# Designing a minibinder against an antibiotic biosynthesis monooxygenase

The target is an antibiotic biosynthesis monooxygenase, or possibly one domain of it. The site considered here is a short helix with a loop on either side, mixing aromatic and acidic side chains.

Target sequence: MIARLWHGRTPTEKADDYLAFLQQRALPDYRSTPGNIAAYILRRAEGEVTHFTTLTYWHSLESIEAFAGSDISQAKYYPEDADFLLEYEATVQHSELYS

Starting binder, 92 residues: SSSALYDEMMRLIREQLRRSPNDPDARLLLKNLLKAAREAKRSGSRSAIEDLARKVRFLAFLVRQEGAPPEYRRVVRRIERIIEEIVRLFDQ

All structures and binding outcomes here are predicted, and none is measured. Each candidate is made from the best design so far, the reference, and compared with it. The first reference is the starting binder, which the model cannot place reliably on the target.

## 1. Pro21Ala, Gln65His and Gln92Arg

This candidate, with Pro21Ala and Gln92Arg in loops and Gln65His in helix 3, ranks about the same. It still lacks a dependable binding position, so there are no contacts to interpret. The reference stays.

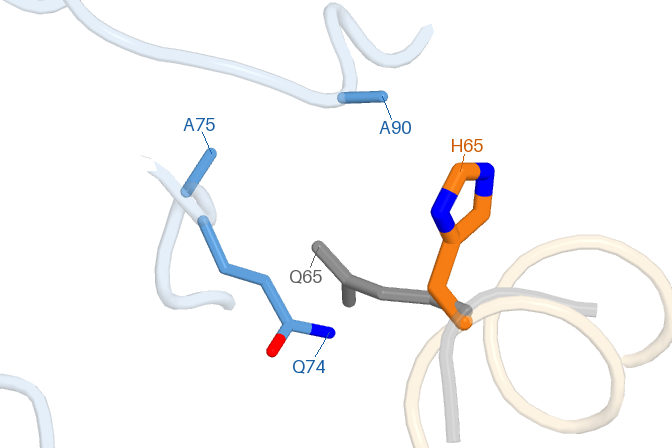
Gln65His near target Gln74, Ala75 and Ala90, with the old side chain gray, the new one orange and target residues blue. In every panel, a dashed line is a polar contact in that particular model; the text counts only contacts that most of the models share.

## 2. Leu28Ile, Leu62Met and Val76Ala

With Leu28Ile, Leu62Met and Val76Ala, the binder ranks better and becomes the reference. A pose emerges: Ile28 in helix 2 rests against target Pro79, and Met62 in helix 3 grazes target Tyr77. Ala76 in helix 4 makes no lasting contact. Nonpolar packing may help, but no single mutation can be credited.

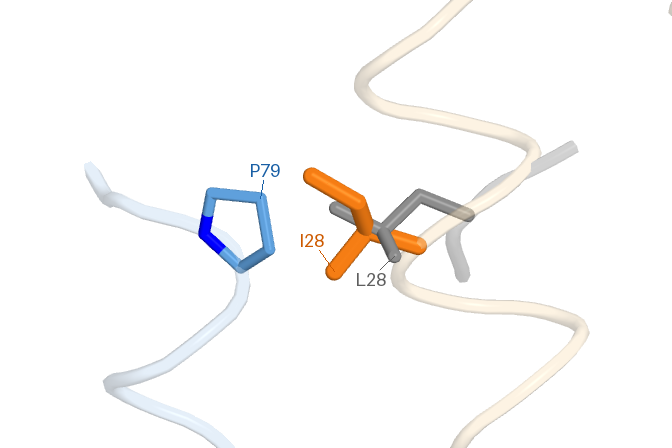
Leu28Ile beside target Pro79.

## 3. Arg54Glu, Lys55Ser and Phe58Ile

Arg54Glu, Lys55Ser and Phe58Ile, all in helix 3, rank far worse and are discarded. The pose becomes unreliable. In the reference, Arg54 hydrogen-bonds through backbone to target Tyr88, Lys55 forms a salt bridge with target Asp83, and Phe58 lies against target Tyr77, Pro79, Ala82 and Tyr88. Losing the ring could be costly, as could making the binder more negative beside an acidic site.

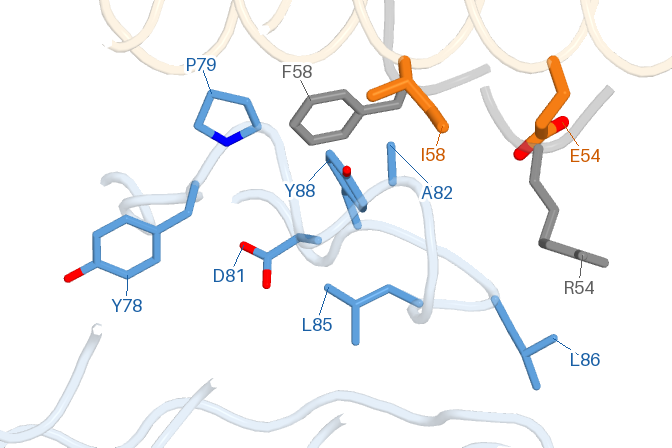
Phe58Ile and Arg54Glu with target residues including Pro79, Ala82, Leu86 and Tyr88.

## 4. Phe61Met and Arg73Gln

Phe61Met in helix 3 and Arg73Gln in helix 4 leave the ranking essentially unchanged, so the reference stands. Phe61 touches target Tyr77, Tyr88, Glu89 and Ala90, whereas methionine keeps only Tyr77. Position 73 stays off the interface. Added packing by binder Phe58 and Met62 may compensate.

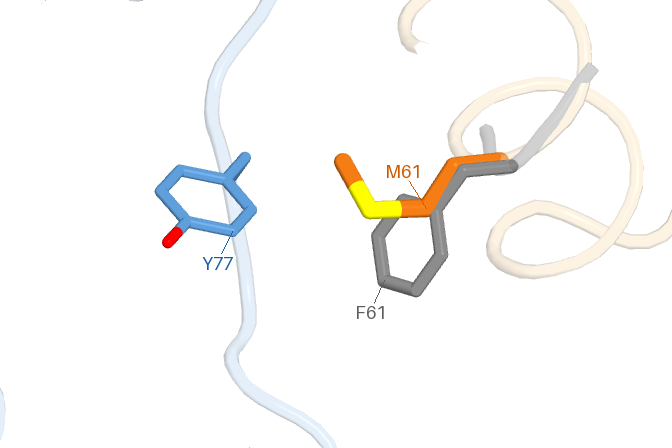
Phe61Met beside target Tyr77, with the old binder laid onto the new pose.

## 5. Arg27Val and Asn32Ser

Arg27Val and Asn32Ser in helix 2 make binding more likely, by the model, and both are kept. Neither old residue holds a steady contact, nor does Val27, but Ser32 hydrogen-bonds to target Asp83. A hydroxyl suits a carboxylate, though the gain belongs to the pair. Binder Ile28 also reaches target Glu80, and binder Arg54 moves away from the like charge of target Lys14.

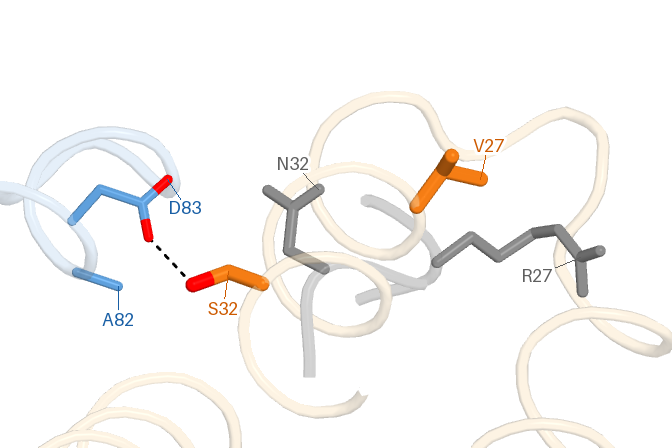
Asn32Ser and Arg27Val with target Ala82 and Asp83.

## 6. Met10Arg, Ile13Leu and Gln92Arg

Met10Arg and Ile13Leu in helix 1, with Gln92Arg at the binder's end, rank level with the reference and are not kept. None of these positions engages the target before or after, which fits the result.

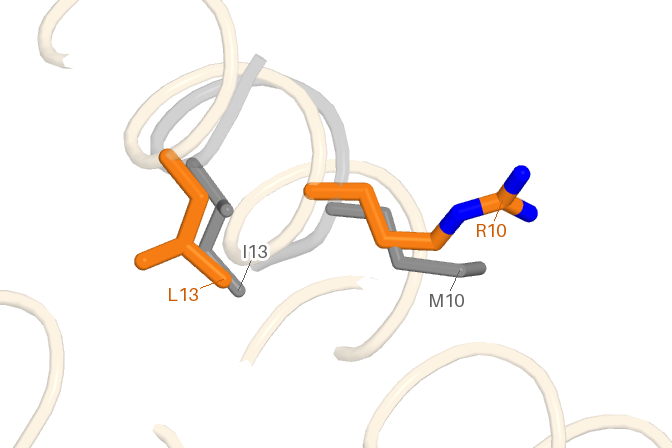
Met10Arg and Ile13Leu, with no target residue close enough to draw.

## 7. Arg54Lys and Phe61His

The candidate carrying Arg54Lys and Phe61His ranks better and takes over as reference. Arg54 packs against target Leu86, whereas lysine hydrogen-bonds to that residue's backbone. Histidine keeps Phe61's contact with target Tyr77 and trades contact with Ala90 for a hydrogen bond to the Ala75 backbone. Binder Gln65 now meets target Lys76 and bonds to the Tyr77 backbone. These loops apparently offer backbone groups to polar partners.

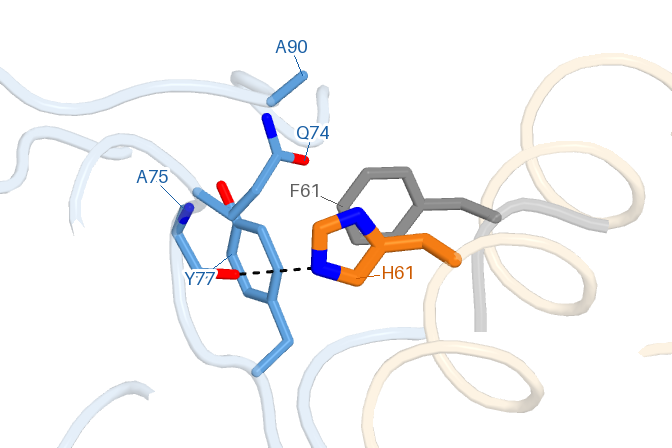
Phe61His with target Gln74, Ala75, Tyr77 and Ala90.

## 8. Leu29Val

Leu29Val in helix 2 ranks better and is carried forward. Leucine only brushes target Pro79 and Ala82, while the shorter valine settles against Pro79, suggesting a closer fit. The gain comes despite losing salt bridges from binder Asp25 to target Arg25 and from binder Lys55 to target Asp83.

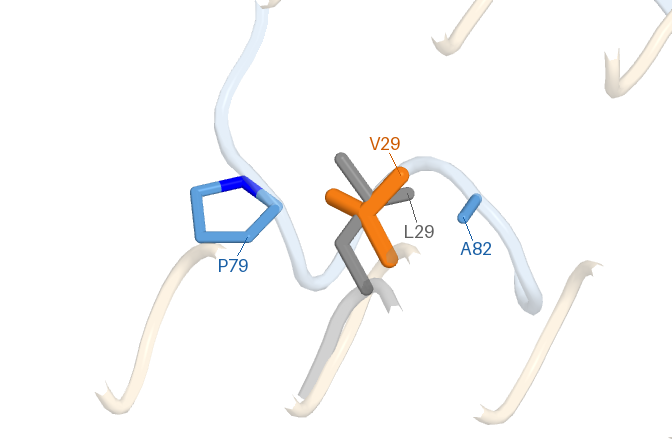
Leu29Val beside target Pro79 and Ala82.

## 9. His61Met and Gly67Asn

With His61Met and the loop mutation Gly67Asn, the binder is less likely to bind, by the model, and the reference holds. Methionine lies against target Tyr77 and Tyr88 but cannot replace histidine's hydrogen bond to the Ala75 backbone. That loss may matter, although Asn67, which like glycine has no steady contact, could strain its loop.

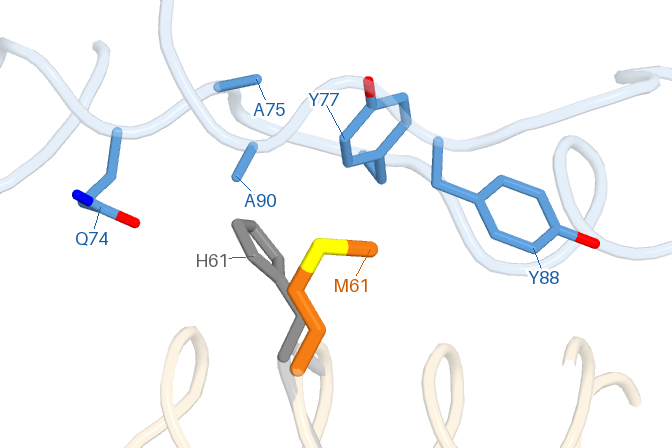
His61Met with target residues including Ala75, Tyr77 and Tyr88.

## 10. Phe58Thr and Gln65Met

Phe58Thr with Gln65Met ranks far worse and is dropped. The model can no longer place the binder confidently. Threonine is probably too small to cover target Tyr77, Asp81, Ala82 and Tyr88 as Phe58 does, and methionine cannot make Gln65's bond to the Tyr77 backbone. Either could be responsible.

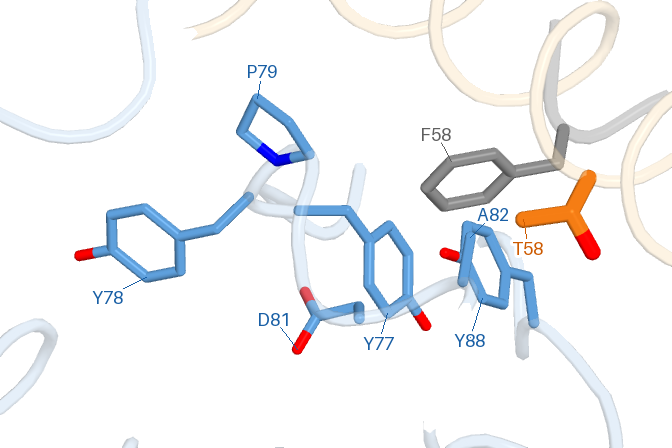
Phe58Thr among target residues including Tyr77, Asp81, Ala82 and Tyr88.

## 11. Lys55Gln

Lys55Gln ranks worse, so lysine stays. It only skims target Ala82, Asp83 and Tyr88, whereas glutamine hydrogen-bonds to Tyr88 and the Ala82 backbone. The contacts do not explain the decline. Perhaps positive charge helps near this acidic stretch even without a salt bridge.

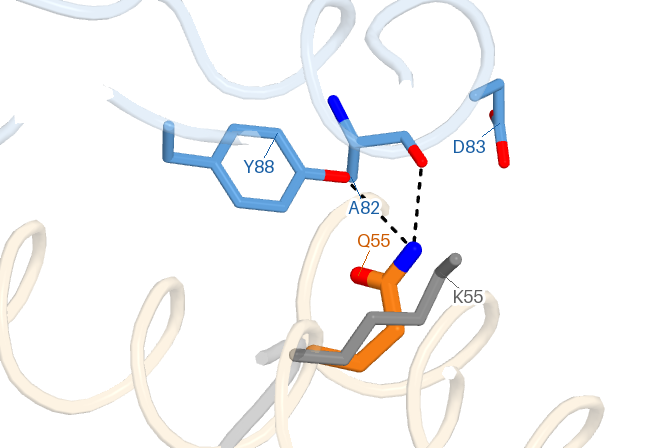
Lys55Gln beside target Ala82, Asp83 and Tyr88.

## 12. Ile28Lys

By the model, Ile28Lys makes binding far less likely, and it is rejected. Isoleucine sits against target Pro79 and Glu80; with lysine, no reliable pose remains. Although Glu80 is acidic, this spot seems to need nonpolar packing more than an opposite charge.

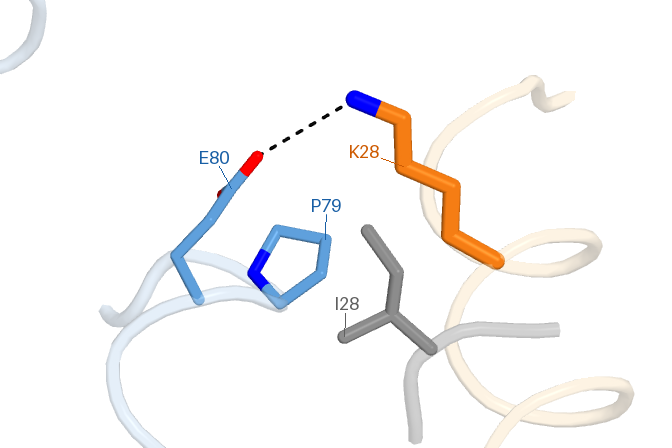
Ile28Lys beside target Pro79 and Glu80.

## 13. Ile28Val and Lys55Pro

Together, Ile28Val and Lys55Pro rank far worse and are set aside. The pose is again uncertain. Valine shortens the side chain that meets target Pro79 and Glu80, while proline removes Lys55's charge and may distort helix 3. This candidate cannot tell us whether valine alone is tolerated.

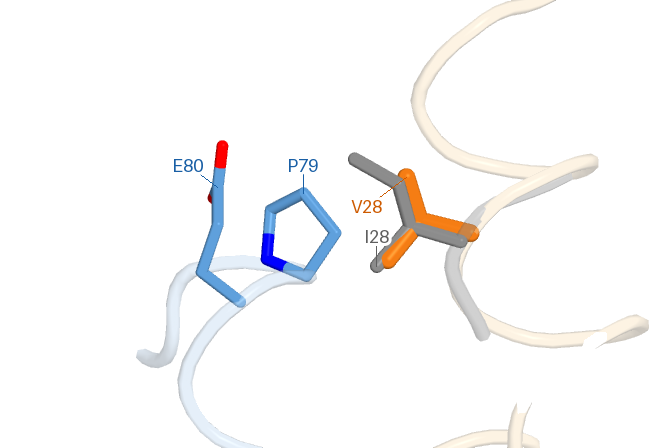
Ile28Val near target Pro79 and Glu80, with the variant laid onto the earlier design's pose.

## 14. Asp25Tyr, Lys54Ile and Gln65Leu

Asp25Tyr, Lys54Ile and Gln65Leu produce a far worse ranking, and none is kept. No trustworthy placement survives. In helix 2, Asp25 lies against target Pro79, where tyrosine may be too bulky. The other mutations remove the side chains that bond to the backbone of target Leu86 and Tyr77.

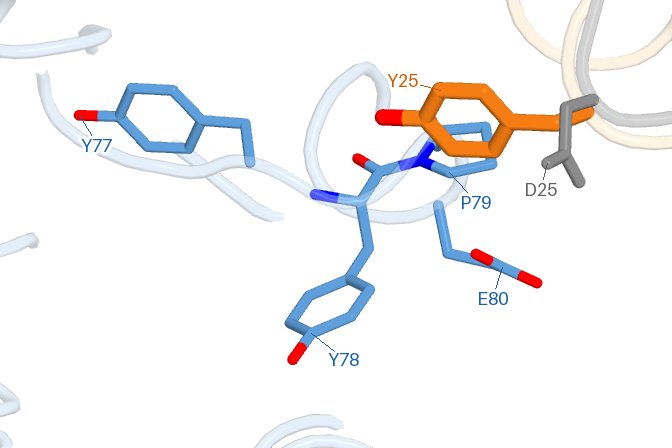
Asp25Tyr near target Tyr77, Tyr78, Pro79 and Glu80, with the variant laid onto the earlier design's pose.

## 15. Met62Tyr and Gln65Met

The pair Met62Tyr and Gln65Met ranks far worse, leaving the reference in place. Flexible Met62 spans target Tyr77, Tyr78 and Pro79, but tyrosine meets only Pro79. Met65 hardly reaches Tyr77 and lacks glutamine's backbone bond. Binder Asp25 and Lys55 regain their salt bridges, without rescuing the candidate.

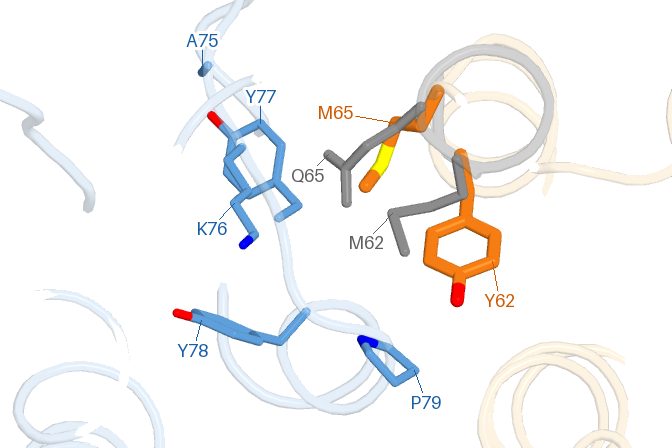
Met62Tyr and Gln65Met along target Ala75 to Pro79.

## 16. Gln65Leu

Gln65Leu alone is far less likely to bind, by the model, so glutamine remains. Leucine gives up the packing with target Lys76 and the Tyr77 backbone bond, and merely grazes Gln74. Binder Lys54 also loses its bond to target Leu86, and binder Met62 leaves target Tyr77 and Tyr78. Glutamine thus appears to anchor helix 3, and its removal could account for much of the decline in candidates 10, 14 and 15.

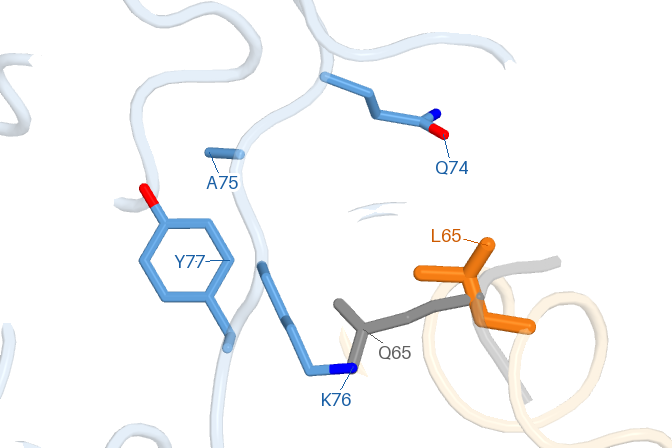
Gln65Leu beside target Gln74, Ala75, Lys76 and Tyr77.

## 17. Ile28Leu, Lys54Ala and Met62Leu

Combining Ile28Leu, Lys54Ala and Met62Leu gives a worse ranking, and the reference is retained. Leu28 preserves contact with target Pro79 and Glu80. Ala54 still touches target Tyr88 but cannot bond to Leu86, and Leu62 keeps target Tyr77 while losing Tyr78 and Pro79. The contacts point toward positions 54 and 62, though neither is isolated.

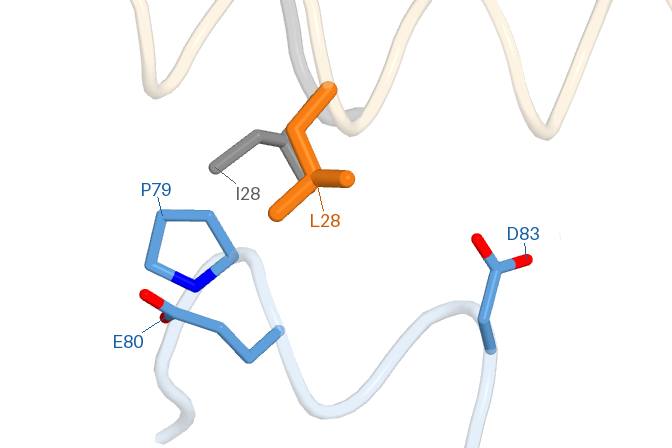
Ile28Leu with target Pro79, Glu80 and Asp83.

## 18. Pro21Ala

Pro21Ala ranks better and is adopted. Neither side chain at this loop position touches the target consistently, so contacts offer no explanation. The mutation also appears in candidate 1, which shows no gain, but there it has companions and a different background.

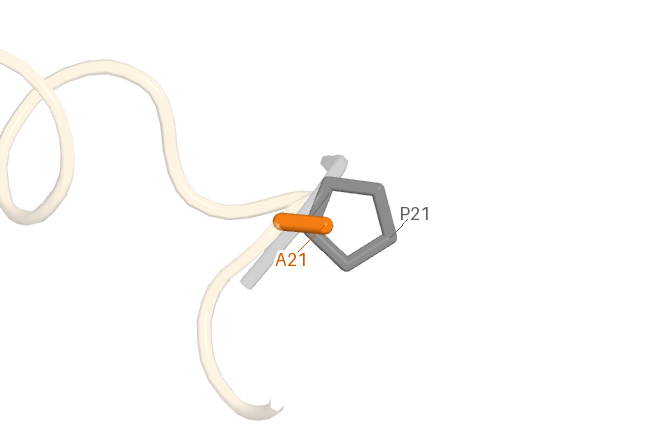
Pro21Ala, with no target residue near enough to draw.

## What this target wants from a binder

Candidate 18 is the best design, ranking far better than the start, with a confidently predicted interface. It carries Pro21Ala, Arg27Val, Leu28Ile, Leu29Val, Asn32Ser, Arg54Lys, Phe61His, Leu62Met and Val76Ala.

Final binder: SSSALYDEMMRLIREQLRRSANDPDAVIVLKSLLKAAREAKRSGSRSAIEDLAKKVRFLAHMVRQEGAPPEYRRVARRIERIIEEIVRLFDQ

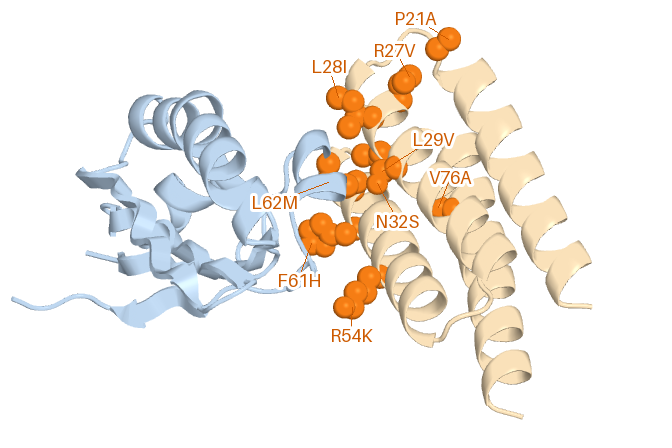
The final complex, with the target pale blue, the binder pale orange and side chains that differ from the start as orange spheres.

The predictions favor a largely nonpolar center around target Tyr77 and Pro79. Binder helix 2 supplies branched Ile28 and compact Val29 against Pro79, with Asp25 alongside. Helix 3 supplies flexible Met62 across Tyr77 and Pro79, and aromatic Phe58 against Tyr77, Asp81, Ala82 and Tyr88, although Phe58 is never mutated alone.

Around that center, they favor hydrogen-bonding side chains. Binder Gln65, His61 and Lys54 reach the backbone of target Tyr77, Ala75 and Leu86, respectively, while binder Ser32 meets target Asp83. Gln65 has the strongest support.

The predictions argue against lysine at binder position 28, a return to leucine at 29, glutamine at 55 and nonpolar replacements at 65. On evidence from combined mutations only, they also discourage shrinking Phe58, replacing His61 with methionine, removing the charge at 54 or putting tyrosine at 62. Extra salt bridges or hydrogen bonds do not by themselves ensure a better ranking.